# Tuning a nanobody against a DUF503 protein

The target is a DUF503 domain-containing protein from Alkalibaculum, possibly just one domain of it.

Target sequence: MVALICQVEMRIQDATTLKEKRSVVKSIIERTKKKHFISIIESDFQDFWQKSQLSFAFCSLNLKDADKKLNNILDYIESNPYIEVYDIQREEVHL

Starting nanobody: EVQLVESGGGLVQAGGSLRLSCVASGIDISSFRAAWYRQPPGNERDWVATIGRINPFYADSVKGRFTVSRDNAKNTLYLQMNSLEPEDTATYYCWDIRRFIWGQGTLVTVSS

The two are predicted to dock like this:
């Protein structure tokens, strides 16, 4: 069993207010959680209107399946036309 | 196989400028989401800048001083570093954020 803990930093294009940014980020979190059944939060930059940090975690049977799920999650997040991920960090825990 | 080779590092005095290059092979740079990272001596790797699909994005510590660009004909990414400070001393790496491929790094030393 492997667990991934991932941190992504992303920019939110065309957001001109904190309200617009927070609406976009809240939508991404809710939809990604529902689609992929992961723990996901905004972990930093809550007060920045054109960037956000999302942290998420999930378990998989092996690293190959974990890598595939990570890529599917990232593709889903970046399918939003306002979003571009610019930094990704991850940690692996093997049990 | 995708390979990234950084160059252009060296010793420079504070207030000076350097241009780093990252030559890519095995991938077309026009589709590439490269990031520049740096590792100061004895410290963890820090994100510096990403050249993206839309506009480049910078860490606050380098905004206004550093510029990323690409030359698709040469399959090369650049990091123009201006107004260098001793705190910019690090090994600089080019990295593809989705393919998890990075180069071997180029050392930049900024003396006061």
């Amino acid at each position: 069993m492997v667990a991934l803990i991932c941190q992504v930093e992303m920019r939110i294009q065309d957001a001109t207010t904190l309200k617009e940014k927070r609406s976009v980020v809240k939508s991404i979190i809710e939809r990604t959680k529902k689609k992929h059944f992961i723990s996901i939060i905004e972990s930093d930059f809550q007060d920045f209107w054109q960037k956000s940090q999302l942290s998420f975690a999930f378990c998989s049977l092996n690293l190959k399946d974990a890598d595939k799920k990570l890529n599917n999650i990232l593709d889903y997040i970046e399918s939003n036309p306002y979003i571009e991920v610019y930094d990704i960090q991850r940690e692996e825990v093997h049990l | 196989e995708v390979q990234l080779v950084e160059s252009g590092g060296g010793l420079v005095q504070a207030g000076g400028s350097l241009r780093l290059s990252c030559v890519a092979s095995g991938i077309d740079i026009s589709s590439f989401r490269a990031a520049w990272y740096r590792q100061p001596p004895g410290n963890e790797r820090d994100w510096v800048a990403t050249i993206g699909r839309i506009n480049p994005f910078y860490a606050d510590s380098v905004k206004g001083r550093f510029t990323v660009s690409r030359d698709n004909a040469k399959n090369t990414l650049y990091l123009q570093m201006n107004s260098l400070e001793p705190e910019d001393t690090a090994t600089y790496y080019c990295w593809d954020i989705r393919r998890f491929i990075w180069g071997q790094g180029t050392l930049v030393t900024v003396s006061s």

Numbering runs sequentially along each chain and follows no antibody scheme. Every structure and effect on binding described here comes from computation, not experiment.

The starting binder sits across the target's strands and a neighboring helix. Its Tyr37, Trp47, Thr50 and Ile97 gather around target Tyr86 and Asp87, while CDR2 reaches target Arg11, Gln13 and Glu84. Binder Arg33 and Arg98 form salt bridges with the acidic helix.

This is the first working design. Each variant mutates the working design and replaces it only if predicted to bind better; otherwise its mutations are dropped.

## The strand surface and the acidic helix

For the variant with CDR2 Phe57 changed to Asp, we'd expect binding on par with the working design's. The ring lies against target Arg11 and Tyr86, whereas Asp forms a salt bridge with Arg11. Charge pairing may make up for the lost packing.

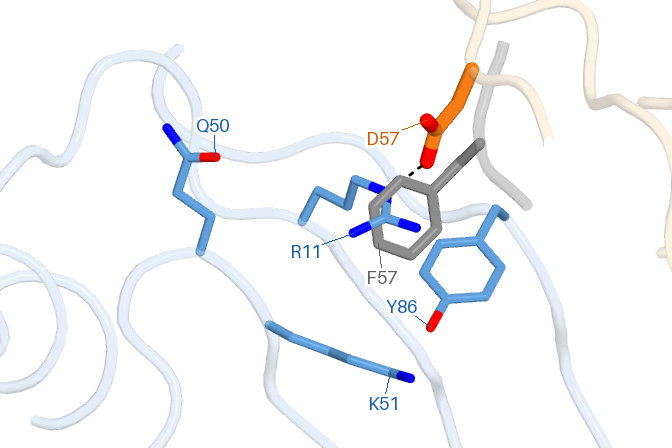
Phe57 to Asp near target Arg11 and Tyr86, with the old side chain gray, the new one orange and target residues blue. Only one of the repeated predictions is pictured each time, with dashes for its possible hydrogen bonds; only those that persist from model to model count as bonds in the text.

On changing CDR3 Arg98 to Gln, the complex is predicted to weaken. Arg rests on target Leu74 and pairs with Asp75 and Glu78. The variant has no reliable pose, but a shorter, neutral side chain could not make those salt bridges.

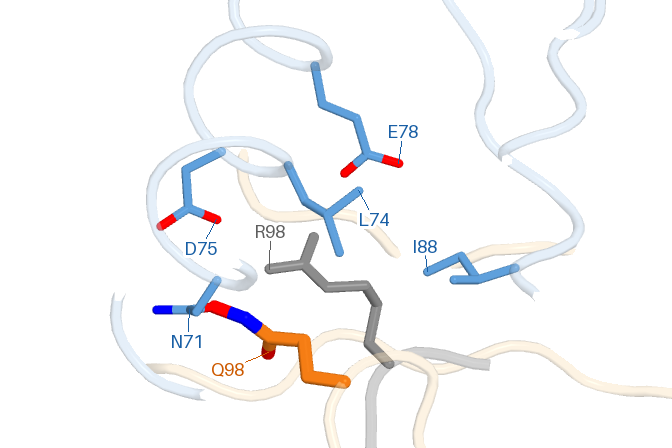
Arg98 to Gln near target Leu74, Asp75 and Glu78.

Carrying Thr50 to Lys and Gly52 to Asn in CDR2, the nanobody is probably a weaker binder. Thr50 packs against target Tyr86 and hydrogen-bonds to its backbone, while Gly52 grazes target Glu84. The variant cannot be placed with confidence; either larger side chain might crowd the strand.

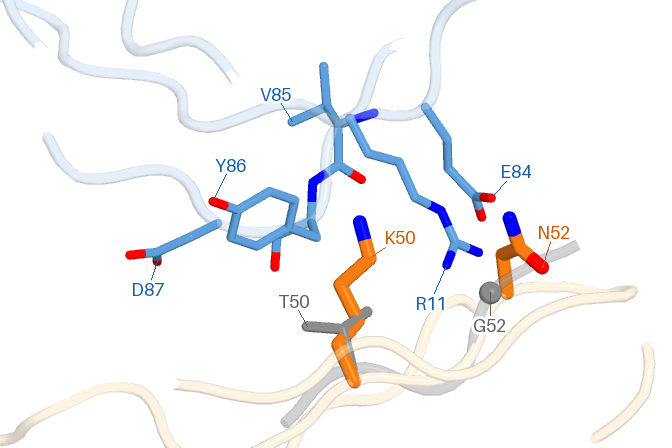
Thr50 to Lys and Gly52 to Asn near target Glu84 and Tyr86, with the variant overlaid on the earlier pose.

Swapped into the working design, Arg33 to Phe in CDR1 and Phe57 to Tyr leave predicted binding about the same. Phe33 trades the salt bridge to target Glu78 for packing, and Tyr57 adds hydrogen bonds to target Gln13 and Glu84. Binder Arg53 now pairs with Glu78, perhaps compensating.

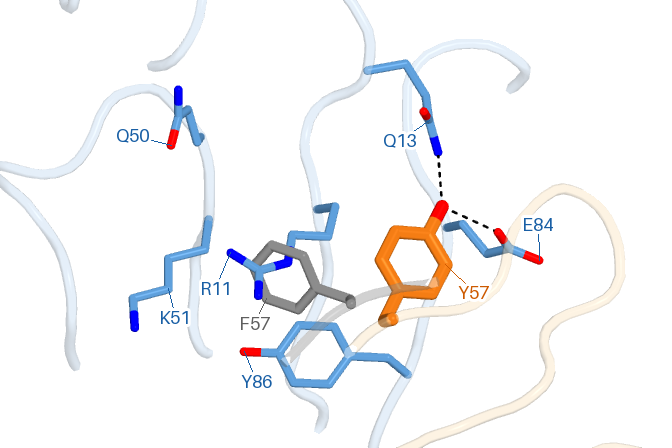
Phe57 to Tyr near target Arg11, Gln13, Glu84 and Tyr86.

With Arg53 to Lys and Asn55 to Gln in CDR2, predicted affinity stays roughly where it was. Lys53 keeps the backbone-mediated hydrogen bonds to target Ile83 and Glu84 and adds packing on Glu84. Gln55 loses the backbone hydrogen bond to target Arg11, apparently at little net cost.

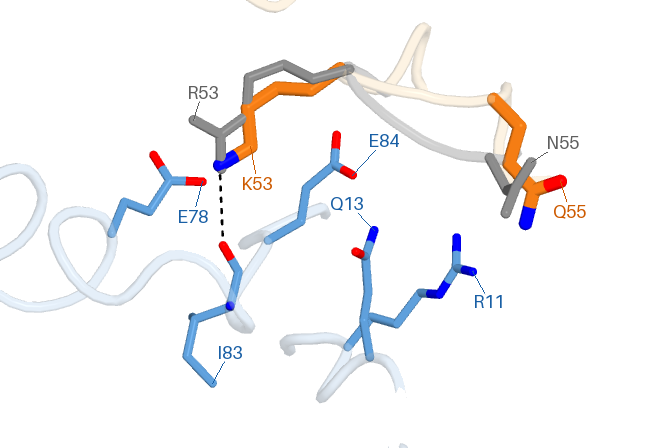
Arg53 to Lys and Asn55 to Gln near target Arg11, Ile83 and Glu84.

## CDR1 and the surface around target Tyr86

For the variant with CDR1 Ala35 changed to Arg, we'd expect weaker binding. Ala makes no persistent target contact, and the variant yields no dependable pose. There may be too little room here for a long, charged side chain.

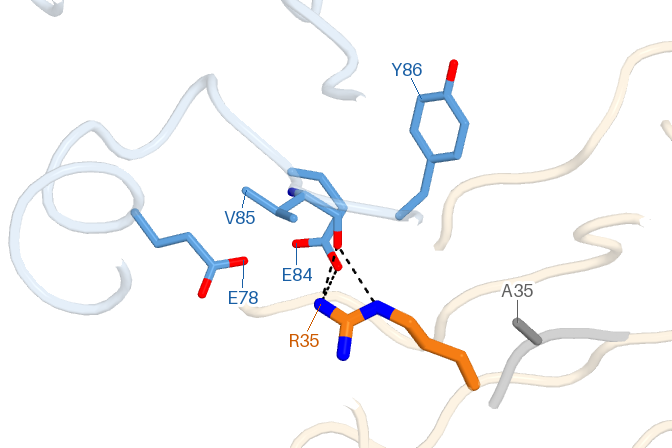
Ala35 to Arg near target Glu84, Val85 and Tyr86.

Owing to Ala34 to Leu in CDR1 and Ile97 to Tyr in CDR3, the modelled complex strengthens greatly. Ile97 packs only against target Tyr86, but the broad Tyr ring also covers Asp87 and Ile88. Binder Tyr37 gains a hydrogen bond to target Gln89, and binder Trp95 bonds to target Asp87 and the Ile88 backbone. Residue 34 has no steady contact either way, so Tyr97 is the likelier contributor, though neither is tested alone. Both enter the working design.

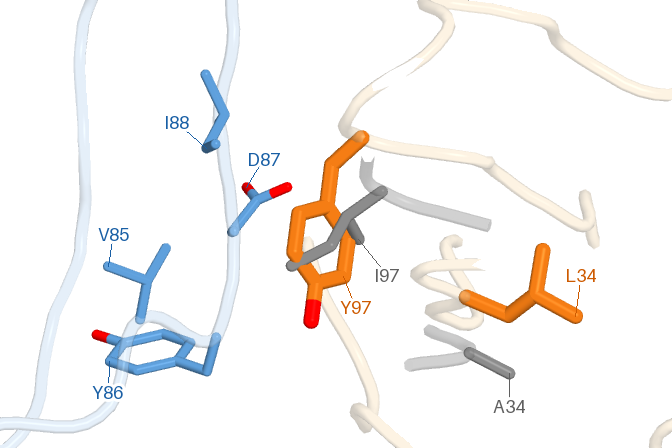
Ile97 to Tyr and Ala34 to Leu, with target Tyr86, Asp87 and Ile88.

Carrying Ile54 to Gly in CDR2 and Tyr97 to Leu, the nanobody is probably a far weaker binder. Gly54 makes a backbone hydrogen bond to target Glu84, which Ile only brushes. Leu97 reaches just target Tyr86, and the recently gained bonds from binder Tyr37 and Trp95 disappear. Reduced strand coverage is a plausible cause, as is a more flexible CDR2.

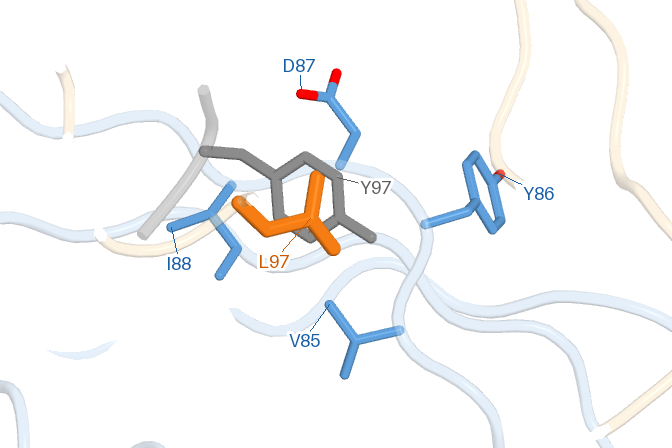
Tyr97 to Leu near target Tyr86, Asp87 and Ile88.

Introduced together, Ala35 to Leu and CDR2 Pro56 to Phe impair predicted binding. Leu35 only skims target Tyr86 and Asp87, and Phe56 loses proline's faint contact with target Arg11. Binder Tyr37 and Trp95 lose contacts with target Asp87, suggesting that the added bulk shifts the fit.

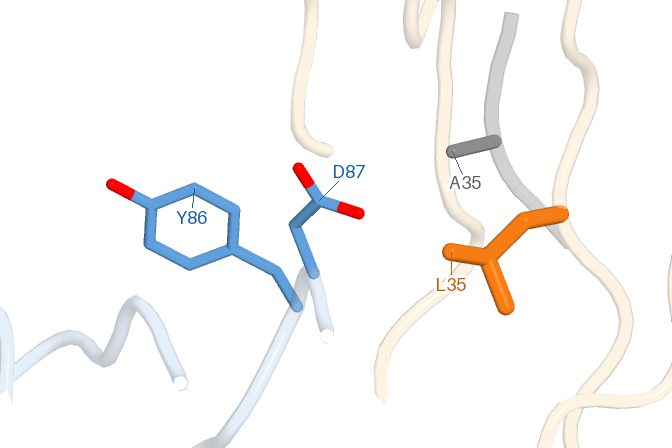
Ala35 to Leu near target Tyr86 and Asp87.

With CDR1 Phe32 changed to Ala, predicted affinity rises. Neither side chain touches the target consistently, so the contacts do not explain the gain. Ala32 joins the working design.

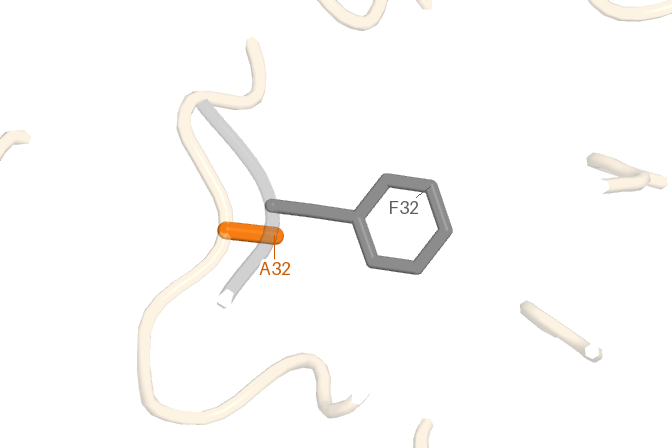
Phe32 to Ala, with no target residue close enough to draw.

For the variant with Arg33 to His and Ala35 to Pro, we'd expect much weaker binding. His33 gives up the salt bridge and hardly reaches target Glu78. Pro35, like Ala, only grazes target Tyr86, but binder Thr50 loses its hold on that residue. Proline may distort the backbone, although either mutation could be responsible.

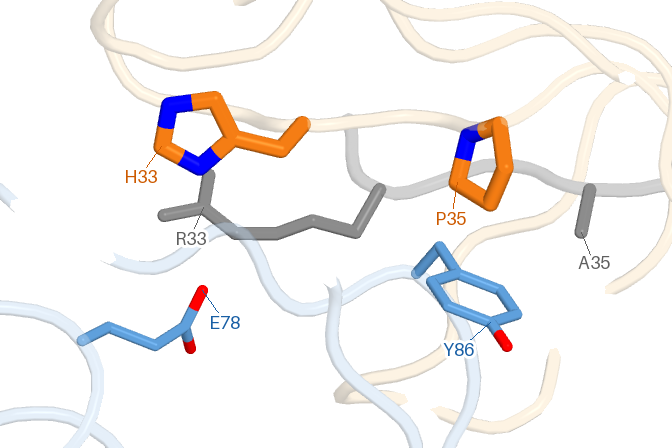
Arg33 to His and Ala35 to Pro near target Glu78 and Tyr86.

On changing CDR1 Ser31 to Asn and Tyr97 to Leu, the complex is predicted to weaken sharply. Residue 31 has no steady target contact before or after. Tyr97 now spans target Val85 through Ile88; Leu keeps most of this but misses Val85, and binder Trp95 loses its hydrogen bonds. A flat ring seems to suit this surface better than a branched chain.

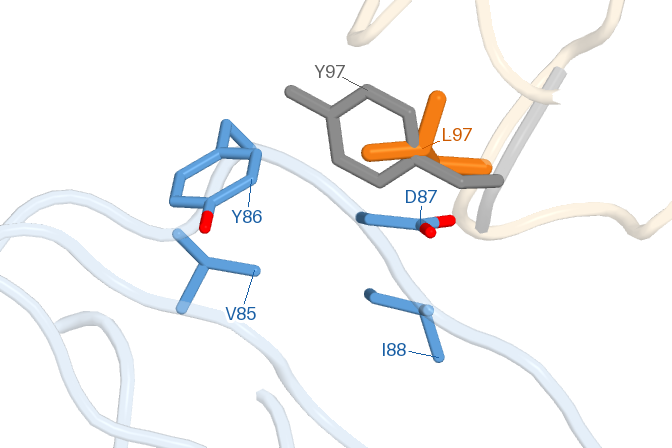
Tyr97 to Leu beside target Val85 through Ile88.

Carrying Arg33 to Gln and Tyr97 to Phe, the nanobody probably binds far more weakly. Gln33 reduces the salt bridge with target Glu78 to a hydrogen bond. Phe97 no longer packs against target Asp87, and binder Trp95 loses contacts. The missing charge, the missing hydroxyl or both could matter.

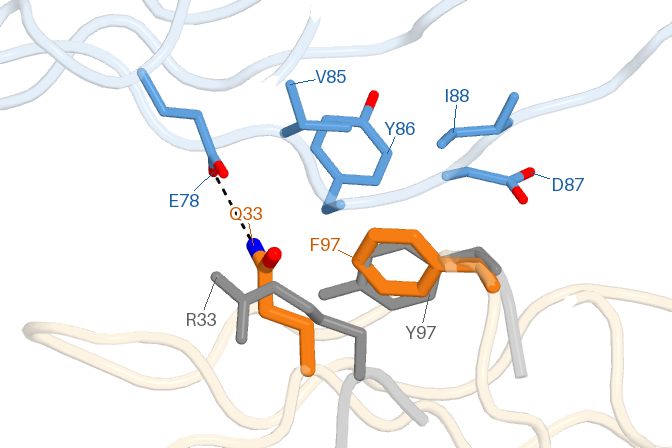
Tyr97 to Phe and Arg33 to Gln near target Glu78 and Val85 through Ile88.

Swapped into the working design, Arg33 to Tyr and Thr50 to Ser severely impair predicted binding. Tyr33 makes only glancing contact with target Glu78, while Ser50 preserves threonine's contacts with target Tyr86. The lost salt bridge is the visible suspect, though Phe33 was tolerated earlier and Thr50's methyl group may also count.

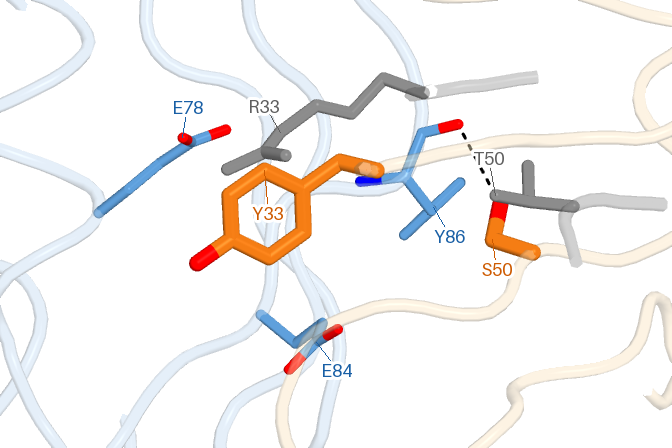
Arg33 to Tyr and Thr50 to Ser near target Glu78 and Tyr86.

## CDR2 and CDR3 along the strands

With Phe57 to Tyr and Tyr97 to Asp, predicted affinity falls steeply. Tyr57 keeps its packing and adds a hydrogen bond to target Glu84. Asp97 bonds to the target's Ile88 backbone, but gives up most of the ring's coverage and puts a negative charge near target Asp87. Repulsion and lost packing probably outweigh the new bonds.

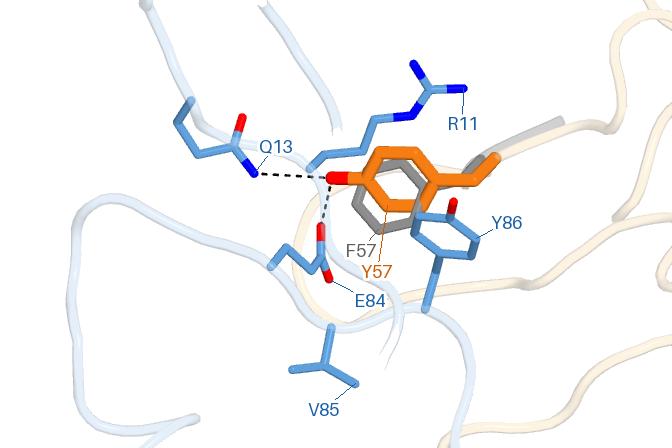
Phe57 to Tyr near target Arg11, Glu84 and Tyr86.

For the variant with Arg53 to Lys and CDR3 Trp95 to Val, we'd expect binding similar to the working design's. Lys53 packs against target Glu84 and bonds to it through the backbone. Val95 loses tryptophan's contacts with target Asp87, Ile88 and Gln89. Unless Lys53 compensates, those contacts matter less than they appear to, so their loss need not explain the earlier declines.

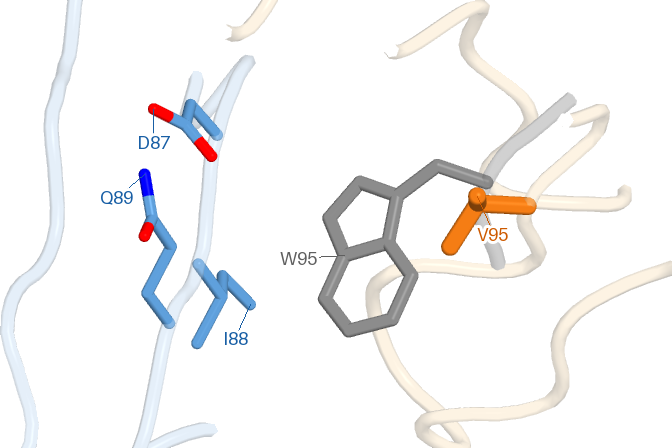
Trp95 to Val near target Asp87, Ile88 and Gln89.

Owing to Phe57 to Tyr and CDR3 Phe100 to Tyr, the modelled complex weakens greatly. Tyr57 again bonds to target Gln13 and Glu84. Phe100 lies against target Leu70, Ile88 and Arg90, but Tyr100 retains only Arg90. A hydroxyl may be unwelcome in this largely nonpolar patch, though the two mutations are not separated here.

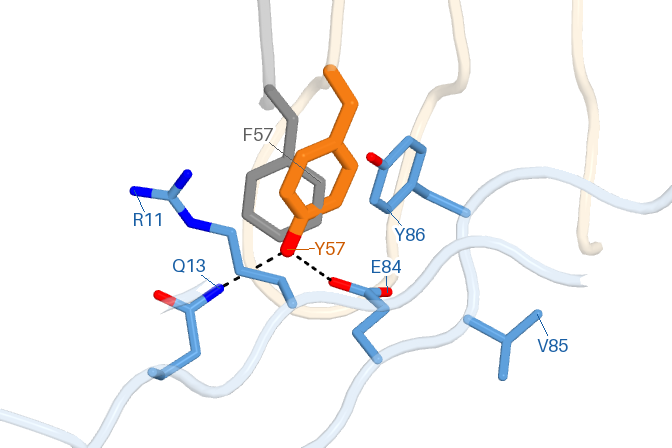
Phe57 to Tyr beside target Arg11, Gln13, Glu84 and Tyr86.

Carrying Arg53 to Leu and Ile54 to Lys, the nanobody is probably a stronger binder. Arg53 only brushes target Glu78 in the working design, whereas Leu53 makes a backbone hydrogen bond to target Glu84. Lys54 comes lightly into contact with Glu84, where Ile has no steady partner. The relocated positive charge may suit this acidic edge, but such sparse contacts explain little. Both mutations are kept.

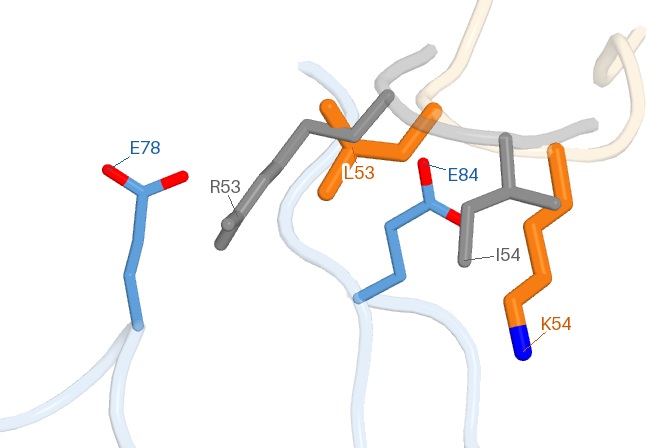
Arg53 to Leu and Ile54 to Lys near target Glu78 and Glu84.

## What this target wants from a binder

The best design overall combines Phe32 to Ala, Ala34 to Leu, Arg53 to Leu, Ile54 to Lys and Ile97 to Tyr. It has a confidently modelled interface and is predicted to bind far better than the start.

Final nanobody: EVQLVESGGGLVQAGGSLRLSCVASGIDISSARLAWYRQPPGNERDWVATIGLKNPFYADSVKGRFTVSRDNAKNTLYLQMNSLEPEDTATYYCWDYRRFIWGQGTLVTVSS

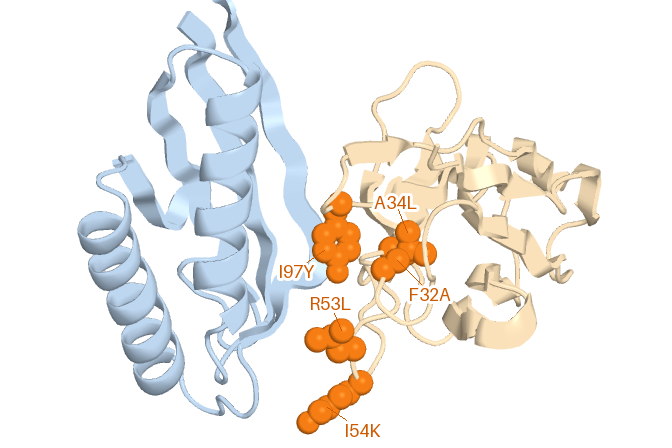
The final complex, with the target pale blue, the binder pale orange and mutated side chains as orange spheres.

The predictions favor broad coverage of the target strand from Val85 to Gln89. Binder Tyr97 packs across it and hydrogen-bonds to the Val85 backbone, supported by binder Tyr37, Trp47 and Thr50. At the helix they favor positive charge, with binder Arg98 facing target Asp75 and Glu78 and, less certainly, binder Arg33 facing Glu78. Binder Phe100 provides a nonpolar ring against target Leu70 and Ile88.

Binder positions 53, 55 and 95 appear more forgiving, and position 57 tolerates Asp as well as Phe beside target Arg11. The predictions argue against bulk or proline at binder position 35, enlarging positions 50 and 52 together, neutralizing Arg98, adding a hydroxyl to Phe100, and replacing Tyr97, particularly with an acid beside target Asp87. Most of these cautions come from paired mutations, so they remain inferences about the individual positions.